Scientist: The target is a Radical SAM core domain-containing protein from Coriobacteriia.

Target sequence: MVVRVRYVCYPVTTLGPGERLGIWVSGCSRSCPGCMSPELRESVATDEVPVDELLGAVRSRRDRYDGVTISGGEPFDQASELAELVRGLRELTDHVLVYTGYRREELEADASRAAALEGVDVLIDGPYERGLDDGRGIRGSANQRVWRLSANAGDFDYEGAERATQSFVFDDVVFMAGLT

Starting nanobody sequence: QVQLQESGGGLVMTGGSLRLSCAVSGRTSTLSTVAWFRQAPGKEREFVSGMFWKSGKTYSADSVKDRFTISRDKTKNTVYLQMNSLKPEDTAVYYCAAIVLFWGFDPRDPSEYDYWGQGTQVTVSS

Modelled complex:
Amino acid sequence: MVVRVRYVCYPVTTLGPGERLGIWVSGCSRSCPGCMSPELRESVATDEVPVDELLGAVRSRRDRYDGVTISGGEPFDQASELAELVRGLRELTDHVLVYTGYRREELEADASRAAALEGVDVLIDGPYERGLDDGRGIRGSANQRVWRLSANAGDFDYEGAERATQSFVFDDVVFMAGLT
Amino acid sequence: QVQLQESGGGLVMTGGSLRLSCAVSGRTSTLSTVAWFRQAPGKEREFVSGMFWKSGKTYSADSVKDRFTISRDKTKNTVYLQMNSLKPEDTAVYYCAAIVLFWGFDPRDPSEYDYWGQGTQVTVSS
């Protein structure tokens, strides 16, 4: 099974508690104005990664991250692949955080998307809306909701944490992670 | 998966030159870095020289940067290590290694590397 992934970064300190392994998928069926990562709306062939290869790379760094954050384009536009990825990640970490432009209710109404929620500890749902960006916490805009789906979500202040950004430089590419 | 196979090792006199090859095969679309490491008897594996796969930009350990050059042949998916002005302390098993997917890592750290070749012996005699 092949998932479309543009960036895999470590350590990510701006999108959840602790030092995280970040996975940014590519492809998004939404056209949100002011999208924070517009380069991730479309996939390219070089984004294609076997899920087992991605899990192998994550496993090789086990014990060096506090959790995994999945963002990007839209992770739930690849629901079957996301479900397989999340199932594998549960063997590697106790904290899986996923951003989505869908609302949780929409995910639960679709069988494949509902299956991908199994094993997610924190879901940040809803479309990014620039006019509602209040500069607070690690949700992008005030209309987005933080769902603590398991006890592993812990007491991190997802809604009020101070924002930051960080740069990942690889070769001649610069990728900015976080929120301003 | 990615497979790596080194060749070109051997015995060489001090001051001599040798070129190592690393044939890279399998799924190369997710490669981020290919690098050479070496391990002398009784020592830990140490970084020698590396190349970012997409751009071809290179980086080397300070101890070898004036004597060793990493390069590649895009048509053969082969990475080379040209070693000049060889010294007895360059005697080691040389390994080719690859990183897949990850950014924001330390490409000089052998624990970051996902795939390894079997190694090729280089012996520099005085």

Colleague: All structures and binding outcomes here are computed predictions, not laboratory measurements.

Scientist: I'm tempted to drop the candidate with glycine in place of the binder's Phe52. Would I miss a better binder?

Colleague: No, drop it; predicted binding declines. This CDR2 phenylalanine rests against the target's Phe170 and Asp171, whereas glycine only grazes Asp171. Removing the ring probably leaves that patch uncovered.

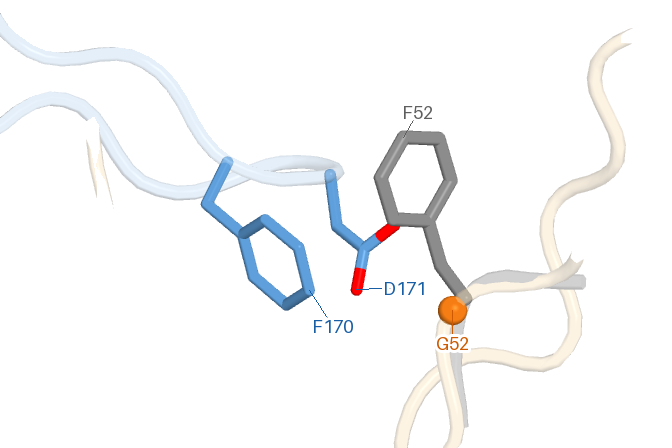
Glycine (orange) in place of the binder's Phe52 (gray), with target Phe170 and Asp171 in blue. Only one of the repeated predictions is pictured each time, with dashes for its possible hydrogen bonds; the description keeps to bonds found in a majority of the models.

Scientist: Would you expect arginine in place of the binder's Gly104 to destabilise the complex?

Colleague: Yes, it is predicted to be less stable. This CDR3 glycine lies at the edge of target Tyr10, Pro11 and Phe168. Arginine merely brushes target Tyr10, Val169 and Phe170, so it seems to add bulk and charge without finding a partner.

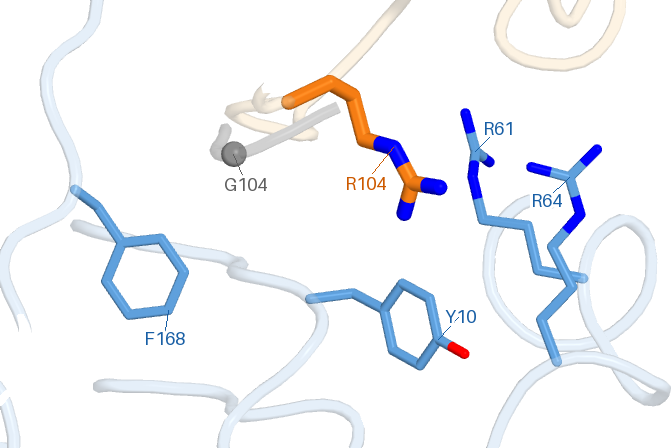
Arginine in place of Gly104, with target Tyr10, Arg61, Arg64 and Phe168.

Scientist: Is the candidate with tryptophan in place of Leu101 a worse binder than the current lead?

Colleague: Yes, it is predicted to be worse. The CDR3 leucine nestles against a hydrophobic patch formed by target Val8, Val49 and Leu54. Tryptophan may be too large for it, but its position cannot be modelled reliably, so that remains a guess.

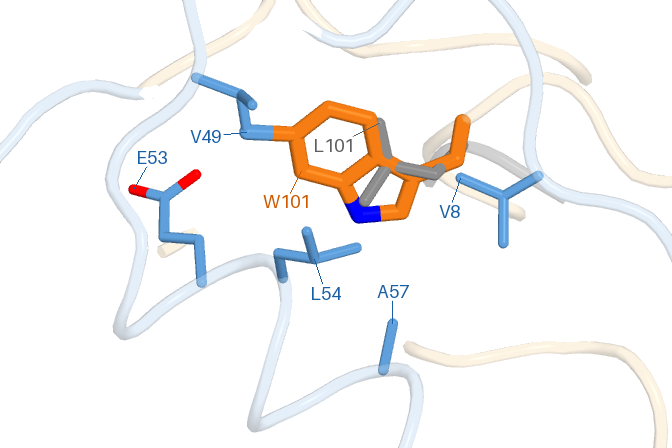
Tryptophan in place of Leu101, with target Val8, Val49 and Leu54.

Scientist: Does histidine in place of Phe102 make the binder stick better?

Colleague: No, predicted binding is far worse. This CDR3 phenylalanine sits among target Val8, Tyr10, Leu21, Ala57 and Arg61. A smaller, more polar ring plausibly suits those largely nonpolar surroundings poorly, though histidine has no dependable placement to confirm it.

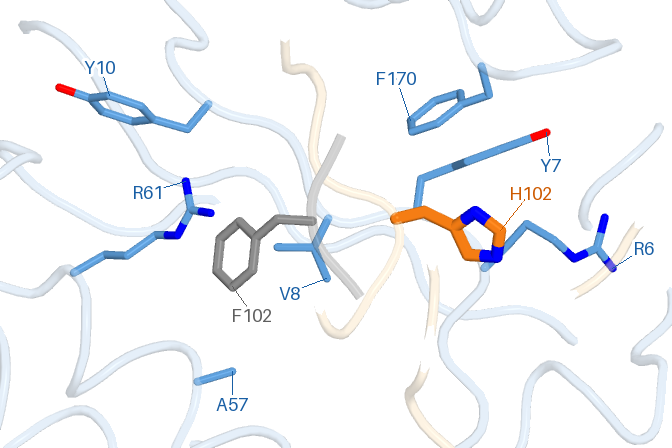
Histidine in place of Phe102, with target Val8, Tyr10, Ala57 and Arg61.

Scientist: Would I miss a better binder by dropping tyrosine in place of Ser55 in CDR2?

Colleague: No, binding is expected to weaken. Serine hydrogen-bonds to target Asp171 through both backbone and side chain, while tyrosine simply leans on it. Binder Lys57 gains a salt bridge to target Asp172, but that apparently cannot make up for the lost bonds.

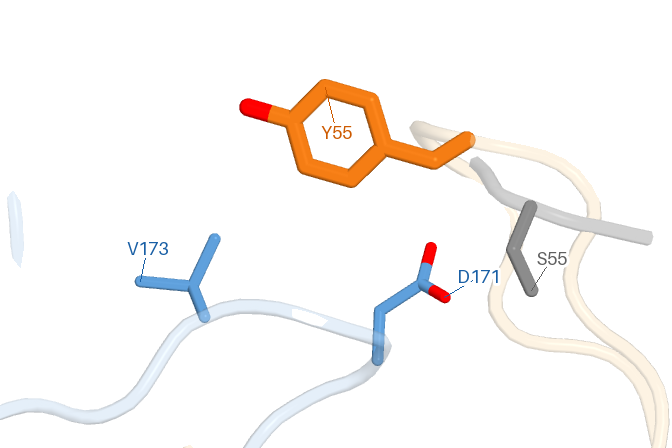
Tyrosine in place of Ser55, with target Asp171 and Val173.

Scientist: Would glutamate in place of the binder's Lys54 destabilise the complex?

Colleague: No, predicted stability stays about the same. This CDR2 lysine hardly reaches target Thr46, and glutamate makes no lasting contact, which may be why reversing the charge matters so little. The bridge from binder Lys57 to target Asp172 appears here too, without evident benefit.

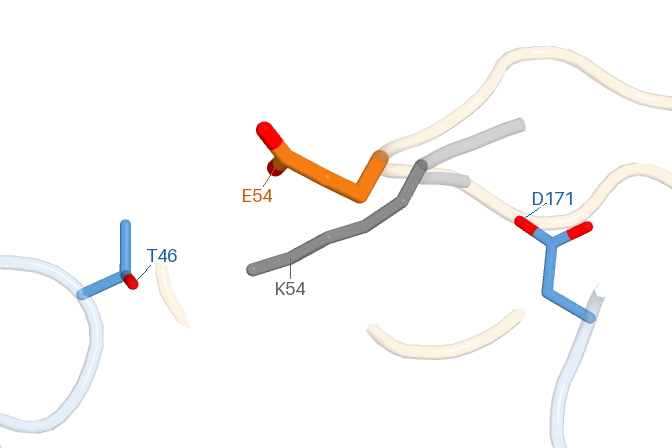
Glutamate in place of Lys54, with target Thr46 and Asp171.

Scientist: Is the candidate with valine in place of Ser111 worse than the current lead?

Colleague: No, it is predicted to be equivalent. Either side chain at this CDR3 position only skims target Arg64, so the added hydrophobic surface seems to have little to cover. The starting design remains the current lead.

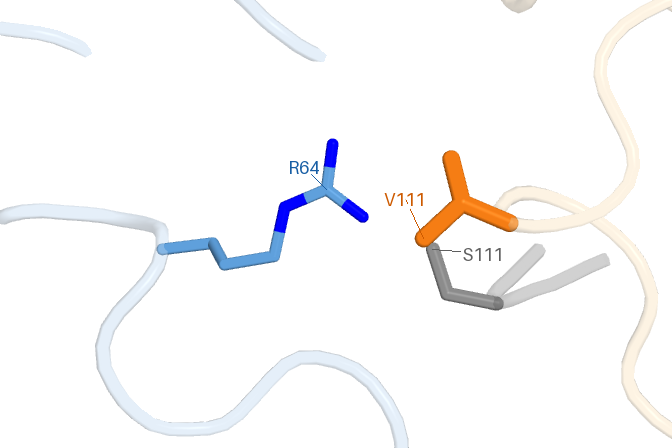
Valine in place of Ser111, with target Arg64.

Scientist: Does lysine in place of Trp103 make the binder stick better?

Colleague: No, modelled binding stays roughly where it was. The CDR3 tryptophan lies against target Tyr7, Phe170, Val173 and Phe175, and its backbone hydrogen-bonds to that of target Val8. Lysine keeps that bond and the Phe170 contact, and adds a hydrogen bond to the backbone of target Arg6, perhaps offsetting the lost packing.

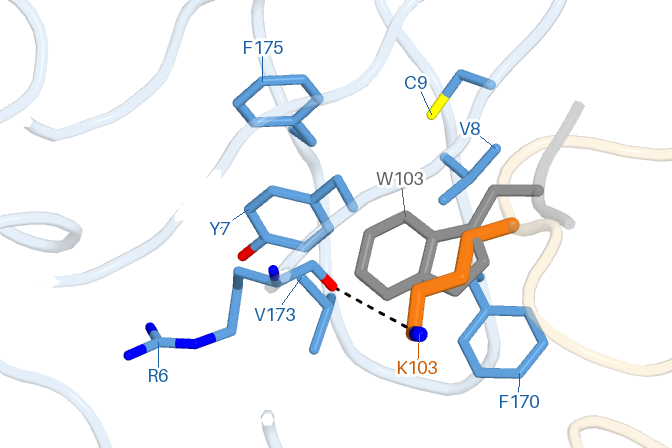
Lysine in place of Trp103, with target Arg6, Tyr7, Val8 and Phe170.

Scientist: I'm inclined to drop tyrosine in place of the binder's Phe102. Would I miss an improvement?

Colleague: No, it is predicted to bind about the same. Phenylalanine's snug fit gives way to glancing contacts with target Val8, Cys9 and Phe170, so the contacts do not explain the tie. Given the histidine result, a six-membered aromatic ring may be what matters.

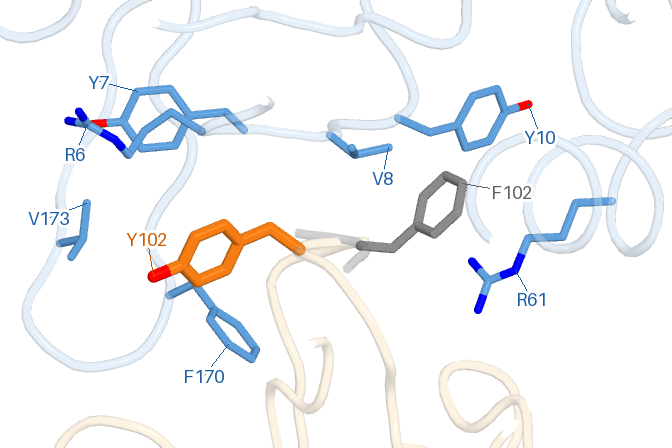
Tyrosine in place of Phe102, with target Val8, Tyr10, Arg61 and Phe170.

Scientist: Would you expect alanine in place of the binder's Trp103 to destabilise the complex?

Colleague: Yes, computed stability falls. Alanine keeps the backbone bond to target Val8 and still meets Phe170, but loses Tyr7, Val173 and Phe175. Binder Phe52 and Phe105 also leave target Phe170, and binder Asp114 loses its hydrogen bond to target Ser60. New contacts, including a backbone bond between binder Gly104 and target Val169, apparently cannot compensate for so short a side chain.

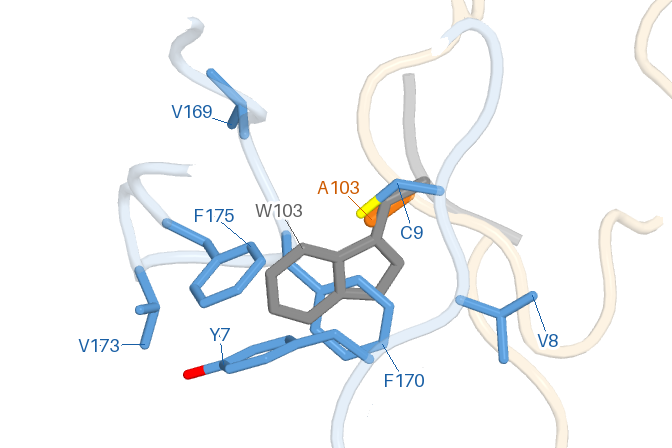
Alanine in place of Trp103, with target Tyr7, Val8, Phe170, Val173 and Phe175.

Scientist: Is the candidate with methionine in place of Arg27 worse at binding?

Colleague: No, the prediction is about level. This CDR1 arginine touches target Pro50 and forms a salt bridge with Glu53, whereas methionine just rests on Glu53. Binder Lys57 gains its bridge to target Asp172, and binder Asp114 loses its bond to target Ser60. The arginine's bridge appears dispensable, but the current lead is unchanged.

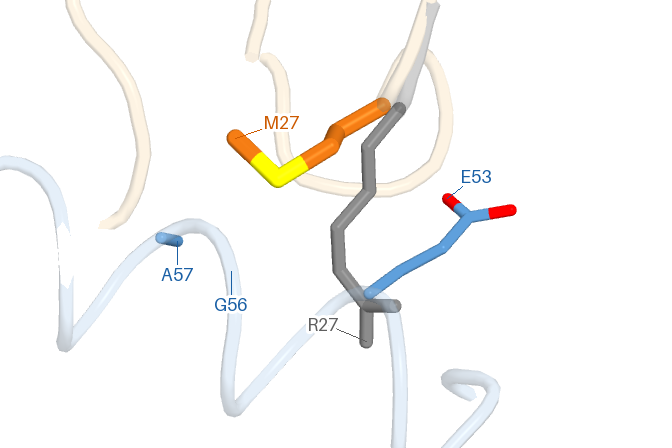
Methionine in place of Arg27, with the old binder overlaid on the new pose beside target Glu53, Gly56 and Ala57.

Scientist: Does isoleucine in place of Trp103 make the binder stick better?

Colleague: Yes, predicted binding improves, and this becomes the current lead. Isoleucine retains the backbone bond to target Val8 and the contacts with Tyr7 and Phe170, trading Val173 and Phe175 for Cys9. Its compact, branched shape may fit better against this target strand. Elsewhere, binder Lys57 bridges to target Asp172 and binder Asp114 settles against target Ser60, while binder Glu112 loses its bridge to target Arg64.

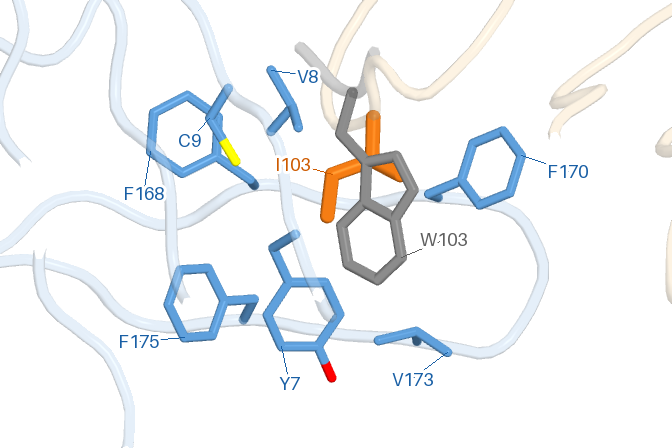
Isoleucine in place of Trp103, with target Tyr7, Val8, Cys9 and Phe170.

Scientist: If I drop asparagine in place of the binder's Ser55, do I miss a better candidate?

Colleague: No, drop it; predicted binding falls sharply. Asparagine touches target Asp171 but does not reproduce serine's hydrogen bond, and binder Asp114 loses its packing against target Ser60. Together with the tyrosine result, this suggests that being polar is not enough, and that serine's short reach positions the bond.

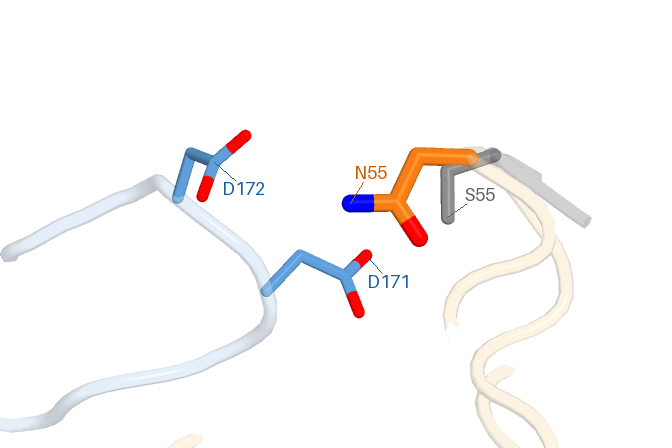
Asparagine in place of Ser55, with target Asp171 and Asp172.

Scientist: Would leucine in place of the binder's Phe52 destabilise the complex?

Colleague: Yes, the predicted loss is large. Leucine still meets target Phe170 and Asp171, but binder Ser32 loses target Phe170, and binder Thr30 loses target Val49. Binder Lys57 also trades its bridge with target Asp172 for contact with Asp171. Since glycine fares poorly too, the flat aromatic ring may be needed to seat this part of the binder.

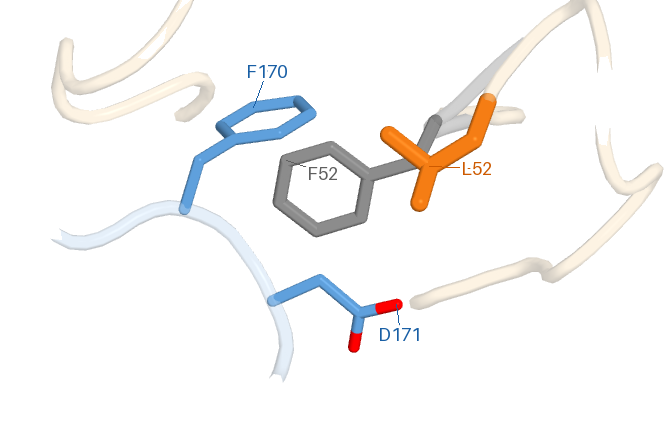
Leucine in place of Phe52, with target Phe170 and Asp171.

Scientist: Is the candidate with valine in place of Phe105 worse than the current lead?

Colleague: No, it is predicted to be better, and Val105 is carried forward with Ile103. This CDR3 position switches its contact from target Phe170 to Tyr10. Binder Glu112 gains a hydrogen bond to that tyrosine and recovers its bridge to target Arg64. Some packing is lost, including binder Leu101 against target Val8, but the smaller side chain may let the loop settle more favorably.

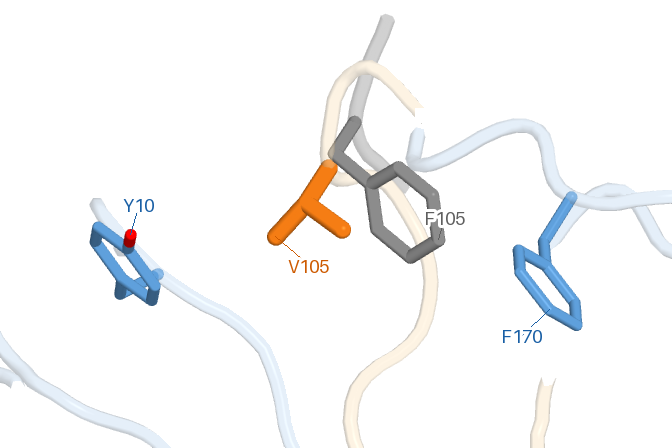
Valine in place of Phe105, with target Tyr10 and Phe170.

Scientist: Does leucine in place of Val100 help the binder stick?

Colleague: Yes, computed binding improves, so Leu100 joins the current lead. The longer CDR3 side chain keeps its contact with target Glu53 and reaches Val49, probably burying more hydrophobic surface. Binder Arg27 leaves target Pro50 and Glu53 for a salt bridge with Glu48. Target Glu53 loses its hydrogen bond with binder Thr30 but gains one with binder Gln1, and binder Ser29 meets target Thr46.

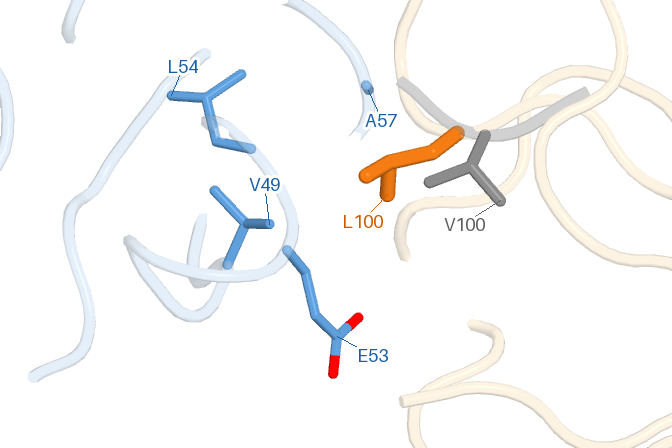
Leucine in place of Val100, with target Val49, Glu53, Leu54 and Ala57.

Scientist: I'm tempted to drop tyrosine in place of the binder's Thr33. Would I miss an improvement?

Colleague: No, it is expected to bind about the same, so threonine stays. Both residues rest on target Phe170 from CDR1, and the larger ring finds no new partner. Binder Leu101 loses target Val5 and binder Val105 loses target Tyr10, with little apparent net cost.

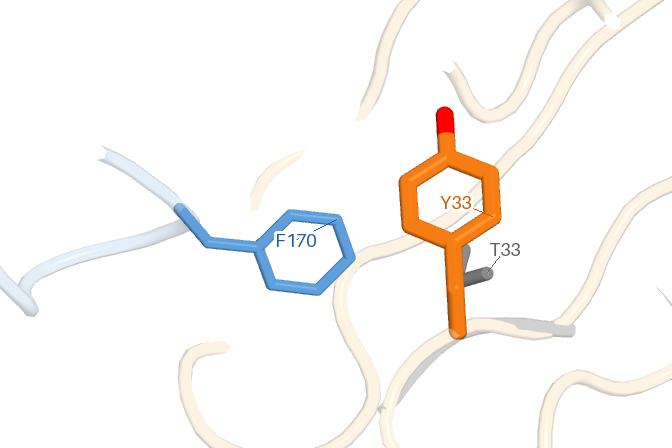
Tyrosine in place of Thr33, with target Phe170.

Scientist: Would you expect leucine in place of the binder's Ile103 to destabilise the complex?

Colleague: Yes, predicted stability drops greatly. Leucine keeps target Tyr7, Phe170 and the Val8 backbone bond, but loses Phe175, which isoleucine reaches in the current lead. Binder Ser55 loses its backbone bond to target Asp171, binder Ser111 loses a hydrogen bond to target Arg64, and binder Arg27 moves from target Glu48 to Pro50. The side chains are isomers, so where they branch probably matters.

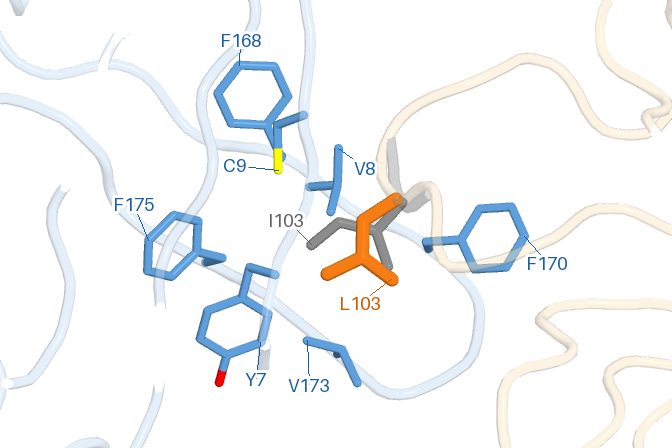
Leucine in place of Ile103, with target Tyr7, Val8, Phe170 and Phe175.

Scientist: Which design comes out best overall?

Colleague: The one with isoleucine in place of Trp103, valine in place of Phe105 and leucine in place of Val100. It is predicted to bind far better than the start, and its interface is modelled with confidence.

Final sequence: QVQLQESGGGLVMTGGSLRLSCAVSGRTSTLSTVAWFRQAPGKEREFVSGMFWKSGKTYSADSVKDRFTISRDKTKNTVYLQMNSLKPEDTAVYYCAAILLFIGVDPRDPSEYDYWGQGTQVTVSS

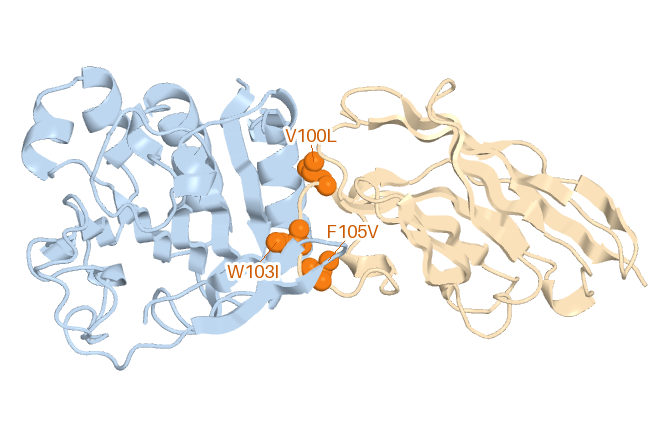
The final complex, with the target pale blue, the binder pale orange and the mutated side chains as orange spheres.

Scientist: So what does this target want from a binder?

Colleague: The predictions favor a hydrophobic CDR3 stretch with closely matched shapes. Binder Leu100 and Leu101 cover the patch around target Val49, binder Phe102 sits among target Val8, Tyr10 and Arg61, and binder Val105 meets target Tyr10. Binder position 103 pairs its backbone with target Val8 and does best with isoleucine.

In CDR2, they favor aromatic Phe52 against target Phe170 and a small Ser55 hydrogen-bonded to target Asp171. The binder's acidic Glu112 and Asp114 pair with target Arg61, though no mutation tests them directly. The mutations at binder positions 27, 33, 54 and 111 make little predicted difference.

The predictions argue against glycine or leucine at binder position 52, tyrosine or asparagine at 55, tryptophan at 101, histidine at 102, alanine or leucine at 103, and arginine at 104. On this surface, they seem to reward fit more than size or hydrophobicity alone.